# Tuning a minibinder against a histidine phosphatase family protein

The target is a histidine phosphatase family protein from Lacticaseibacillus, or possibly one domain of it. The site is a mostly helical surface that brings together early and late stretches of the chain.

Target sequence: MINLYIIRHGETAGNVRRLIQGVTNSHLNARGRKQAFALGVGLRTSGLKVERIVASDLIRAQETAQQILLGMQKKLPVETDSGLREQNDGIFEGRELEDVSQEVFQVPDYHQLVTSGKVPIEAIADGFHAADTTNQAEDSQQVIARYDFALRRIVAAAETAGQSNVLVVSHGTASLLWLRAHGGVLPNRTELTNASVSKVTYQDGRFKVAWLDNTSFRDQGLKEAWTHDA

Starting minibinder, 87 residues: ENFSGMDVDNIDDYPELRRIFDRHYRQLKPEVDDLDDEDEKNELFDAAVEALRDEFNLSRDAIKFLAFDFQDFFEDVASGDIELDDD

This is the structural model for those sequences.
Amino acid sequence: MINLYIIRHGETAGNVRRLIQGVTNSHLNARGRKQAFALGVGLRTSGLKVERIVASDLIRAQETAQQILLGMQKKLPVETDSGLREQNDGIFEGRELEDVSQEVFQVPDYHQLVTSGKVPIEAIADGFHAADTTNQAEDSQQVIARYDFALRRIVAAAETAGQSNVLVVSHGTASLLWLRAHGGVLPNRTELTNASVSKVTYQDGRFKVAWLDNTSFRDQGLKEAWTHDA
Amino acid sequence: ENFSGMDVDNIDDYPELRRIFDRHYRQLKPEVDDLDDEDEKNELFDAAVEALRDEFNLSRDAIKFLAFDFQDFFEDVASGDIELDDD
């Protein structure tokens, strides 16, 4: 049995500015680095034996993985897999969420659209795809399929290496689409929290979502960092 | 005393630390403005707070959190979200 710990990257300036990022690279801000480092401290103090870390090749995911390793005090290579990327949002990337929400969904407050729970994330992703006349934006099924291939590559490598616990650093929309396709439920919201962890088990060719959107490692890491040296 | 509840949003509850951050901002601003590389900037922020480790008896993890909080403060002053206190 292999345990995958799927992580949404730390906060970026684009998150604060409410910009659509997609596959466009951006850096963690100071709060995002703190979140990722705190998550690493929390994983270290939990005693979880992390043996591999694979990140989306987008910069914010790689930076998150690097900060997690620093907090864990571990020297593992950060492997990358482009199948773990965020949804490609096509012509909407770099635009403000409210403007696009009004244009595509006739809802002036995109944050409210996403957090209300009234519109499933698949419909939001498919709406971006349908509105992108250049056909570059991915639909929900394209994201789920490539994400699934990426996770199957990761578990195959972990099986060959005899590894049990793997960190997977990815993005909010892509991870949640895949988690929901495998029975994960995030009630009252359509967004994973920055530096949250979702646990997936792999056994006998099958994925099972154990739990999702857990911030307890990050939150405990914040508390543990201020205790005395051991 | 530990700073576990401290962040940029409540920095005024920590007046000694606030004065240190104001001073360090003034000293570091010219060096940061001359850098384009994020890793080099992050190293400057880490170095700026390292002396506080002994002063406040902080763990290695806690000094890293202080560095992130100083960087957050620095960025908020530079953007105009926080006003620098005068002497």

On the target, Arg31, Arg33, Lys34 and Arg44 supply positive charge, while Phe37, Ala225 and Trp226 offer nonpolar surface. The binder meets them with its third helix and its loops. All structures and binding changes described here are computed predictions, not laboratory observations. Each candidate makes two swaps in the parent, the best binder so far, and is compared with it.

## 1. F3Y and D9A

Q: Do F3Y and D9A sacrifice binding strength?

A: Yes, predicted strength falls sharply. In the binder's opening loop, Phe3 rests against target Trp226 and Asp9 forms a salt bridge with target Arg31. Tyr3 only grazes the tryptophan, and Ala9 has no lasting contact. Binder Leu58, Ser59 and Ala62 also lose contacts around target Ala225 and Trp226. Either swap could be responsible.

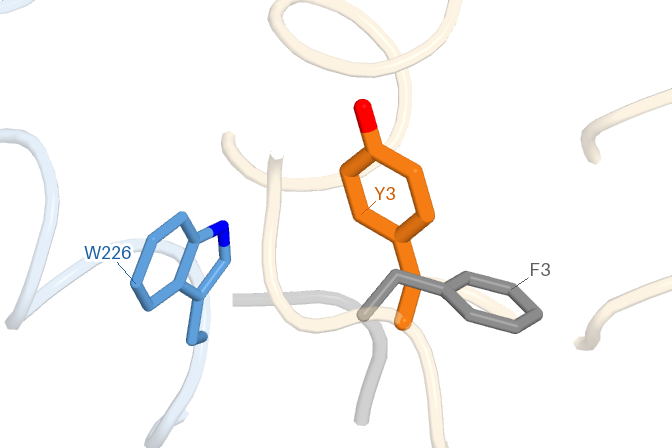
F3Y beside target Trp226, with the old side chain in gray, the new one in orange and the target in blue. In every panel, a dashed line is a polar contact in that particular model; some don't hold up in repeat predictions, and the text doesn't count them.

## 2. S4D and D72L

Q: If we introduce S4D and D72L, does binding go down?

A: No, predicted binding holds about steady, and the parent stays. In the binder's loops, Asp4 makes less contact with target Trp226 than Ser4 did, and Leu58 leaves it. On helix 3, Leu72 keeps the aspartate's contact with target Ala30 and adds Arg31. Binder Met6, Asn42 and Ser59 also gain contacts, so gains and losses may cancel.

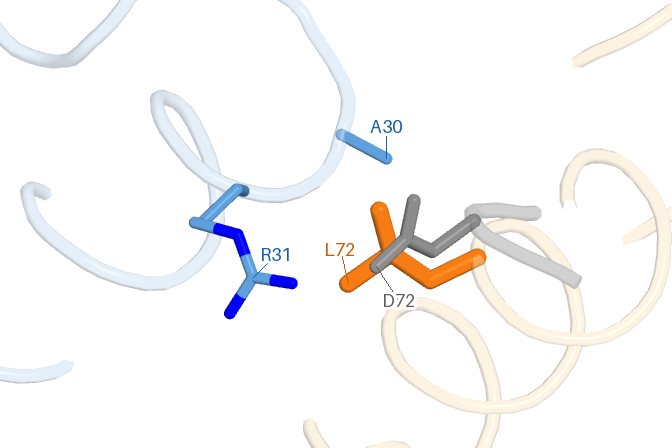
D72L with target Ala30 and Arg31.

## 3. F3V and D61Y

Q: In what direction, if any, would F3V and D61Y move binding?

A: Far downward, by prediction. Binder Val3 still meets target Trp226, though with a smaller side chain. On helix 3, Tyr61 adds contact with target Phe37 and hydrogen bonds to Arg44 and Gln73, but loses Asp61's salt bridge to Arg44. The new contacts may not repay the missing charge, the missing ring at position 3, or both.

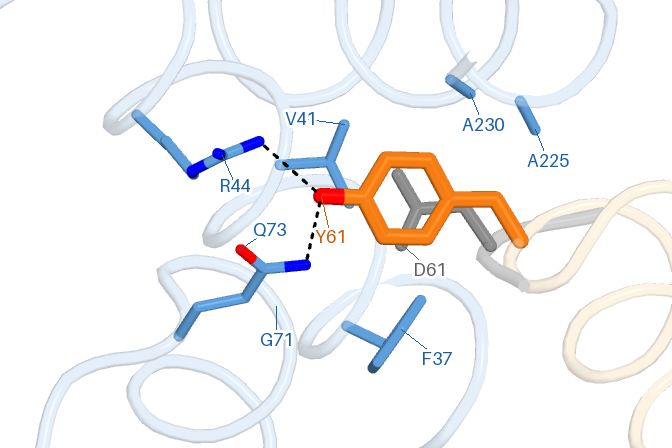
D61Y among target residues including Phe37, Val41, Arg44, Gln73 and Ala225.

## 4. E38M and D72K

Q: What do E38M and D72K mean for target engagement?

A: Weaker engagement is predicted. Binder position 38, on helix 2, has no lasting target contact as either residue. At position 72, an aspartate lying against target Ala30 becomes a lysine near target Arg31. Repulsion between those positive charges is the likeliest explanation, although the swap is not tested alone.

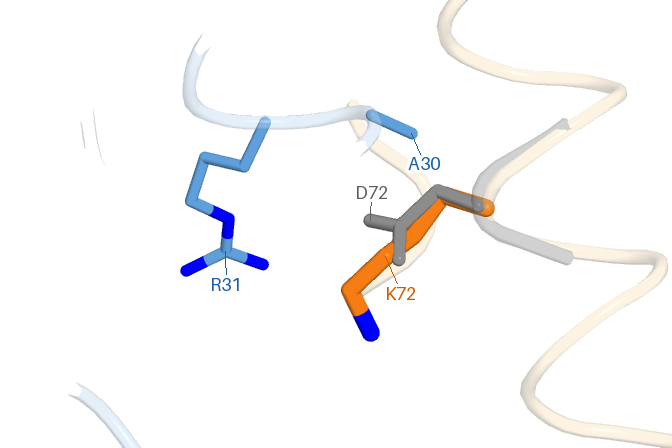
D72K with target Ala30 and Arg31.

## 5. F3M and L58W

Q: Do F3M and L58W cost binding strength?

A: Yes, the predicted cost is large. Both binder loop positions lie against target Trp226 before and after, so the contacts do not explain the loss. Flexible methionine may be a poor substitute for a flat ring, or Trp58 may crowd its neighbors.

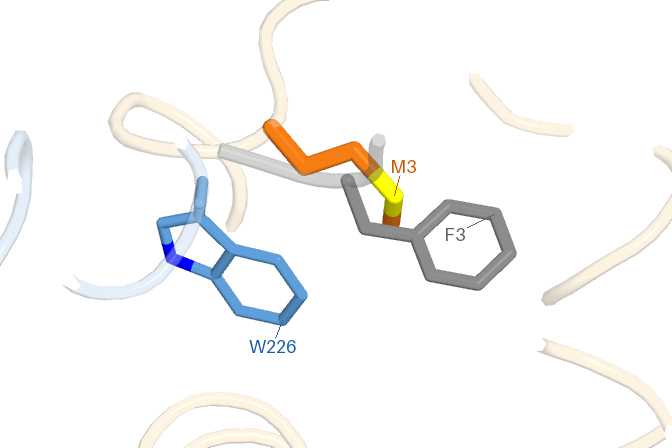
F3M beside target Trp226.

## 6. G5F and A62V

Q: With G5F and A62V in place, does binding go down?

A: Yes, predicted binding drops steeply. Ala62, on binder helix 3, makes a backbone-to-backbone hydrogen bond with target Ala225. Val62 loses it, and binder Ser59 loses its own bond there. In the loop, Phe5 merely brushes target Lys34, while Ser4 and the helix's Phe65 leave target Trp226.

New contacts appear on helix 2, but binder Asp39 also nears the like-charged target Glu63. Branched valine may prevent a close backbone approach, or the loop may miss glycine's flexibility.

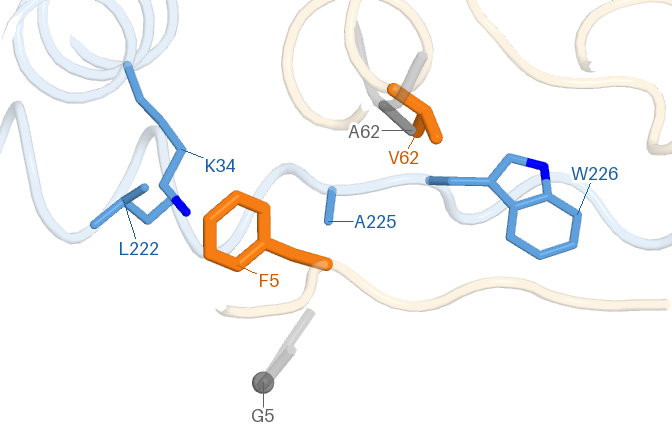
A62V and G5F with target Lys34, Leu222, Ala225 and Trp226.

## 7. R18K and Q71E

Q: Which way, if at all, would R18K and Q71E move binding?

A: Sharply downward in the prediction. On binder helix 3, Gln71 touches target Ala30 and hydrogen bonds to Arg33. Glutamate could pair with that arginine, but here the binder shifts and Glu71 scarcely reaches either residue. Binder Ser4 and Phe65 leave target Trp226 as Leu66 meets it, and Asp72 leaves target Ala30. Position 18, on helix 1, has no lasting target contact, so the cause of the shift is unclear.

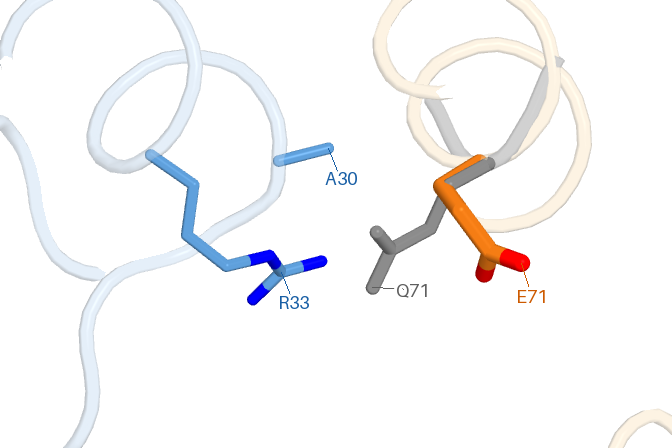
Q71E with target Ala30 and Arg33.

## 8. S4M and D61V

Q: What should we expect of engagement after S4M and D61V?

A: It is expected to weaken. Binder Met4 preserves the serine's contact with target Trp226. Val61 keeps target Ala225 but loses Val41 and the Arg44 salt bridge, and binder Asp72 slips off target Ala30. This candidate and the one with D61Y both remove the same charge pair, which suggests it matters.

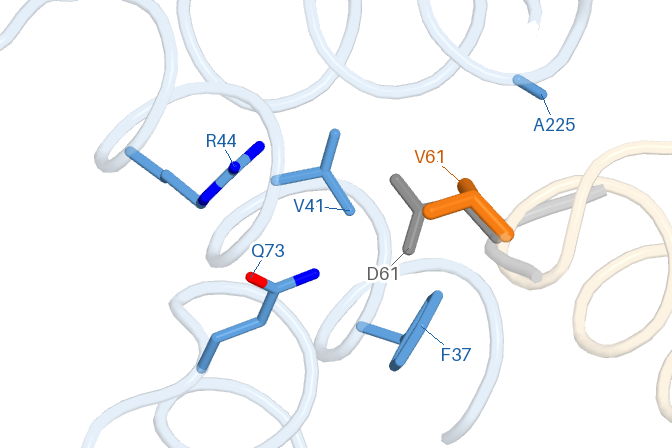
D61V with target Phe37, Val41, Arg44, Gln73 and Ala225.

## 9. L58K and K64F

Q: Do L58K and K64F sacrifice binding strength?

A: Yes, a great deal of predicted strength is lost. In the parent, loop residue Leu58 leans on target Trp226, and Lys64 of helix 3 lies against target Phe37. The candidate cannot be placed reliably, so its contacts are unknown. Charging a nonpolar position could hurt, as could removing a lysine whose long chain suits an aromatic face.

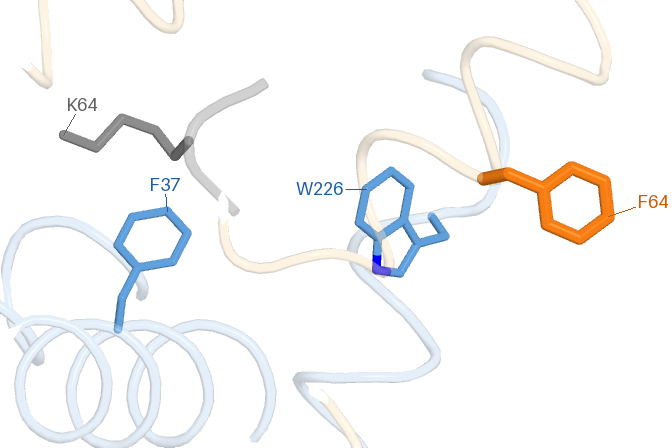
K64F overlaid on the parent's pose, with target Phe37 and Trp226.

## 10. F3W and Q71E

Q: If we introduce F3W and Q71E, does binding go down?

A: No, predicted binding goes up, and this candidate becomes the parent. Binder Trp3 sets a larger ring system against target Trp226. Glu71 keeps target Ala30 and turns the hydrogen bond with Arg33 into a salt bridge. Binder Leu66 replaces Phe65 against Trp226, and Asp72 leaves Ala30.

Both swaps make chemical sense, but neither is isolated. Q71E forms no such bridge alongside R18K, so its value seems to depend on context.

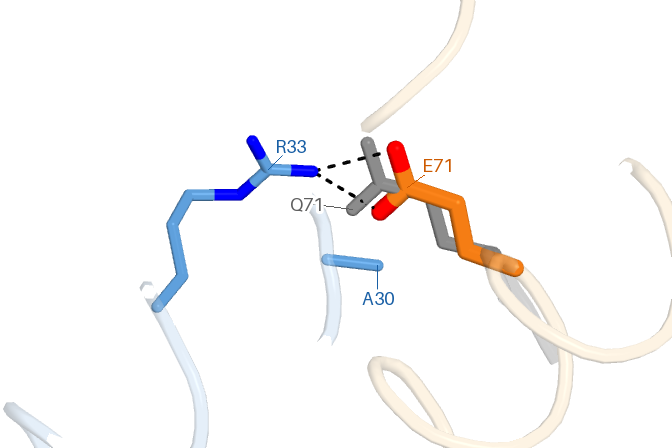
Q71E beside target Ala30 and Arg33.

## 11. M6Q and A62F

Q: In what direction, if any, would M6Q and A62F move binding?

A: Downward, by a large predicted margin. In the new parent, loop residue Met6 makes a backbone hydrogen bond to target Lys34, and Ala62 nestles against target Ala225 and Trp226. No dependable arrangement emerges for the candidate. Together with the A62V result, this suggests little room at position 62, though Gln6 may contribute.

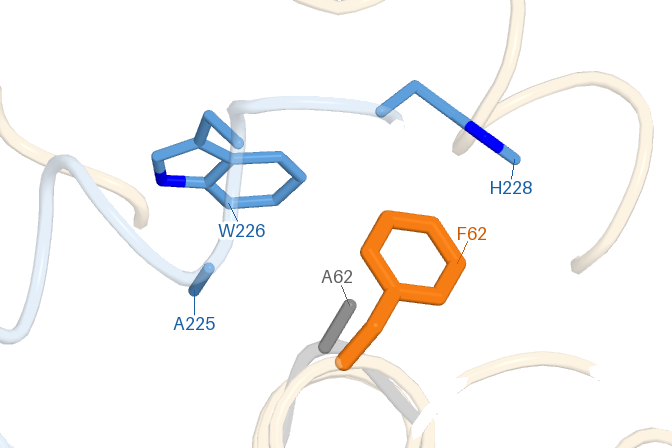
A62F with target Ala225, Trp226 and His228.

## 12. H24F and N42R

Q: What is the consequence of H24F and N42R for engagement?

A: Stronger engagement is predicted, and both swaps join the parent. On binder helix 2, Asn42 only skims target Arg33, whereas Arg42 lies against it despite their like charges. Arginines can stack their flat ends, and binder Glu71 may offset the repulsion. Position 24, on helix 1, has no lasting target contact either way, so any benefit from Phe24 is probably indirect, perhaps through the fold.

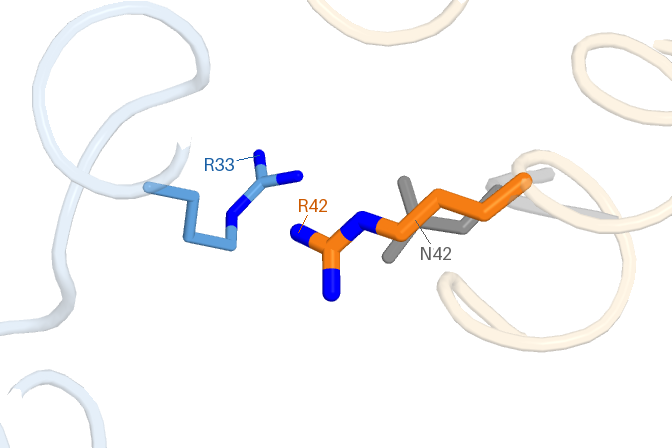
N42R beside target Arg33.

## 13. F65R and D72Q

Q: Do F65R and D72Q give up binding strength?

A: Yes, predicted strength falls heavily. Phe65, on the parent's helix 3, sits among target Lys34, Phe37, Ala38, Gly221, Leu222 and Ala225, and Asp72 now forms a salt bridge with target Arg31. The candidate's placement is too uncertain to read. Putting a charge in a largely nonpolar pocket is plausibly costly, and glutamine also removes Arg31's charged partner at position 72.

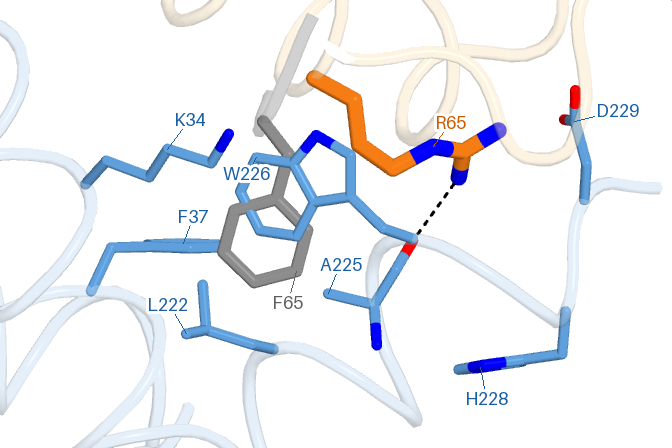
F65R among target residues including Lys34, Phe37, Leu222, Ala225 and Trp226.

## 14. F68L and D72S

Q: If we make F68L and D72S, does binding drop?

A: Yes, it drops in the prediction. Phe68, on binder helix 3, covers target Arg33, Lys34 and Phe37, while Leu68 retains only the first two. Ser72 gives up the salt bridge to target Arg31 and hardly reaches it or Ala30. Both the lost aromatic contact and the lost charge pair could contribute.

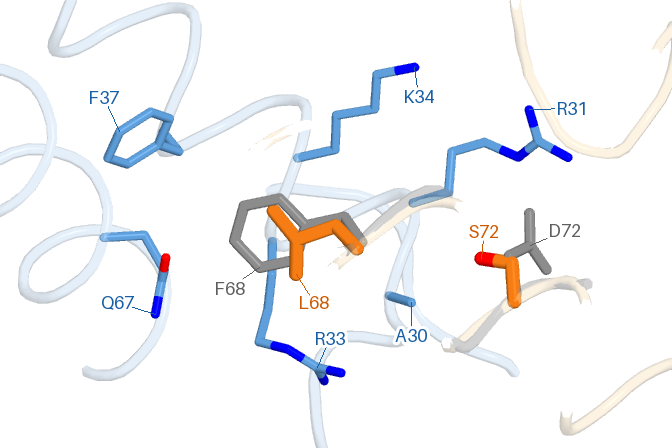
F68L and D72S with target Ala30, Arg31, Arg33, Lys34, Phe37 and Gln67.

## 15. D7E and F68A

Q: Where, if anywhere, would D7E and F68A move binding?

A: A long way down, by prediction. The parent's loop residue Asp7 forms a salt bridge with target Arg31, and Phe68 spans target Arg33, Lys34 and Phe37. The candidate yields no trustworthy bound structure. Glutamate keeps the charge, whereas alanine deletes an entire ring, making F68A the likelier cause.

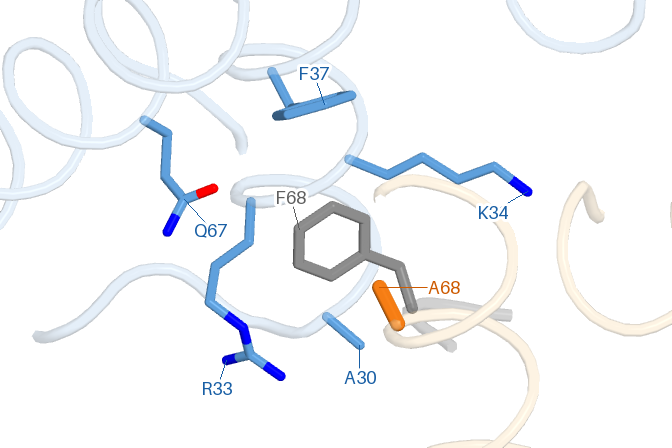
F68A with target Ala30, Arg33, Lys34, Phe37 and Gln67.

## 16. S4E and D34A

Q: What do S4E and D34A imply for engagement?

A: Little change is predicted, so the parent stays. Binder Glu4 rests on target Trp226 as serine does, and position 34, on helix 1, has no lasting target contact before or after. Both positions appear to tolerate these swaps.

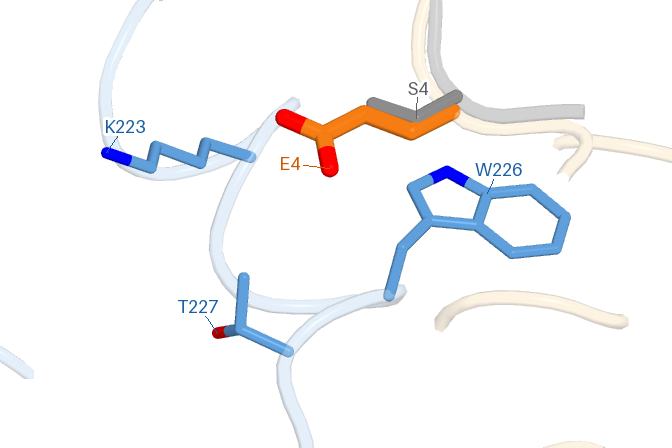
S4E with target Lys223, Trp226 and Thr227.

## What this target wants

The best design is candidate 12, which carries F3W, H24F, N42R and Q71E. It is predicted to bind better than the start, with a confidently modelled interface.

Final sequence: ENWSGMDVDNIDDYPELRRIFDRFYRQLKPEVDDLDDEDEKRELFDAAVEALRDEFNLSRDAIKFLAFDFEDFFEDVASGDIELDDD

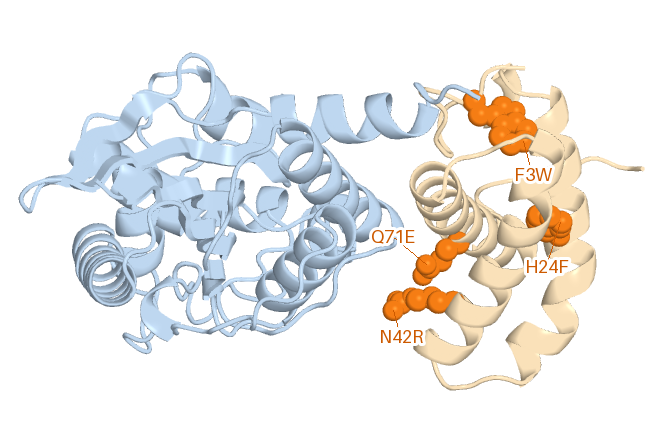
The final complex, with the target in pale blue, the binder in pale orange and the side chains changed from the start as orange spheres.

The predictions favor an aromatic center on binder helix 3, with Phe65 in the pocket between target Phe37 and Leu222, and Phe68 and Lys64 also against Phe37. Around target Trp226, they favor binder Trp3, Leu66 and a small Ala62, with Ser59 bonding to the backbone of target Ala225.

They also favor acidic partners for the site's positive charges: binder Asp61 for Arg44, Asp69 for Lys34, Glu71 for Arg33, and Asp7, Asp9 and Asp72 for Arg31. Binder Arg42 suggests that a like charge can be accommodated when it also packs well.

Because the swaps come in pairs, individual preferences remain inferences. With that caution, the predictions argue against bulk at binder position 62, removing the rings at 65 or 68, neutralizing Asp61, replacing Leu58, putting lysine at 72, or using tyrosine, valine or methionine at position 3.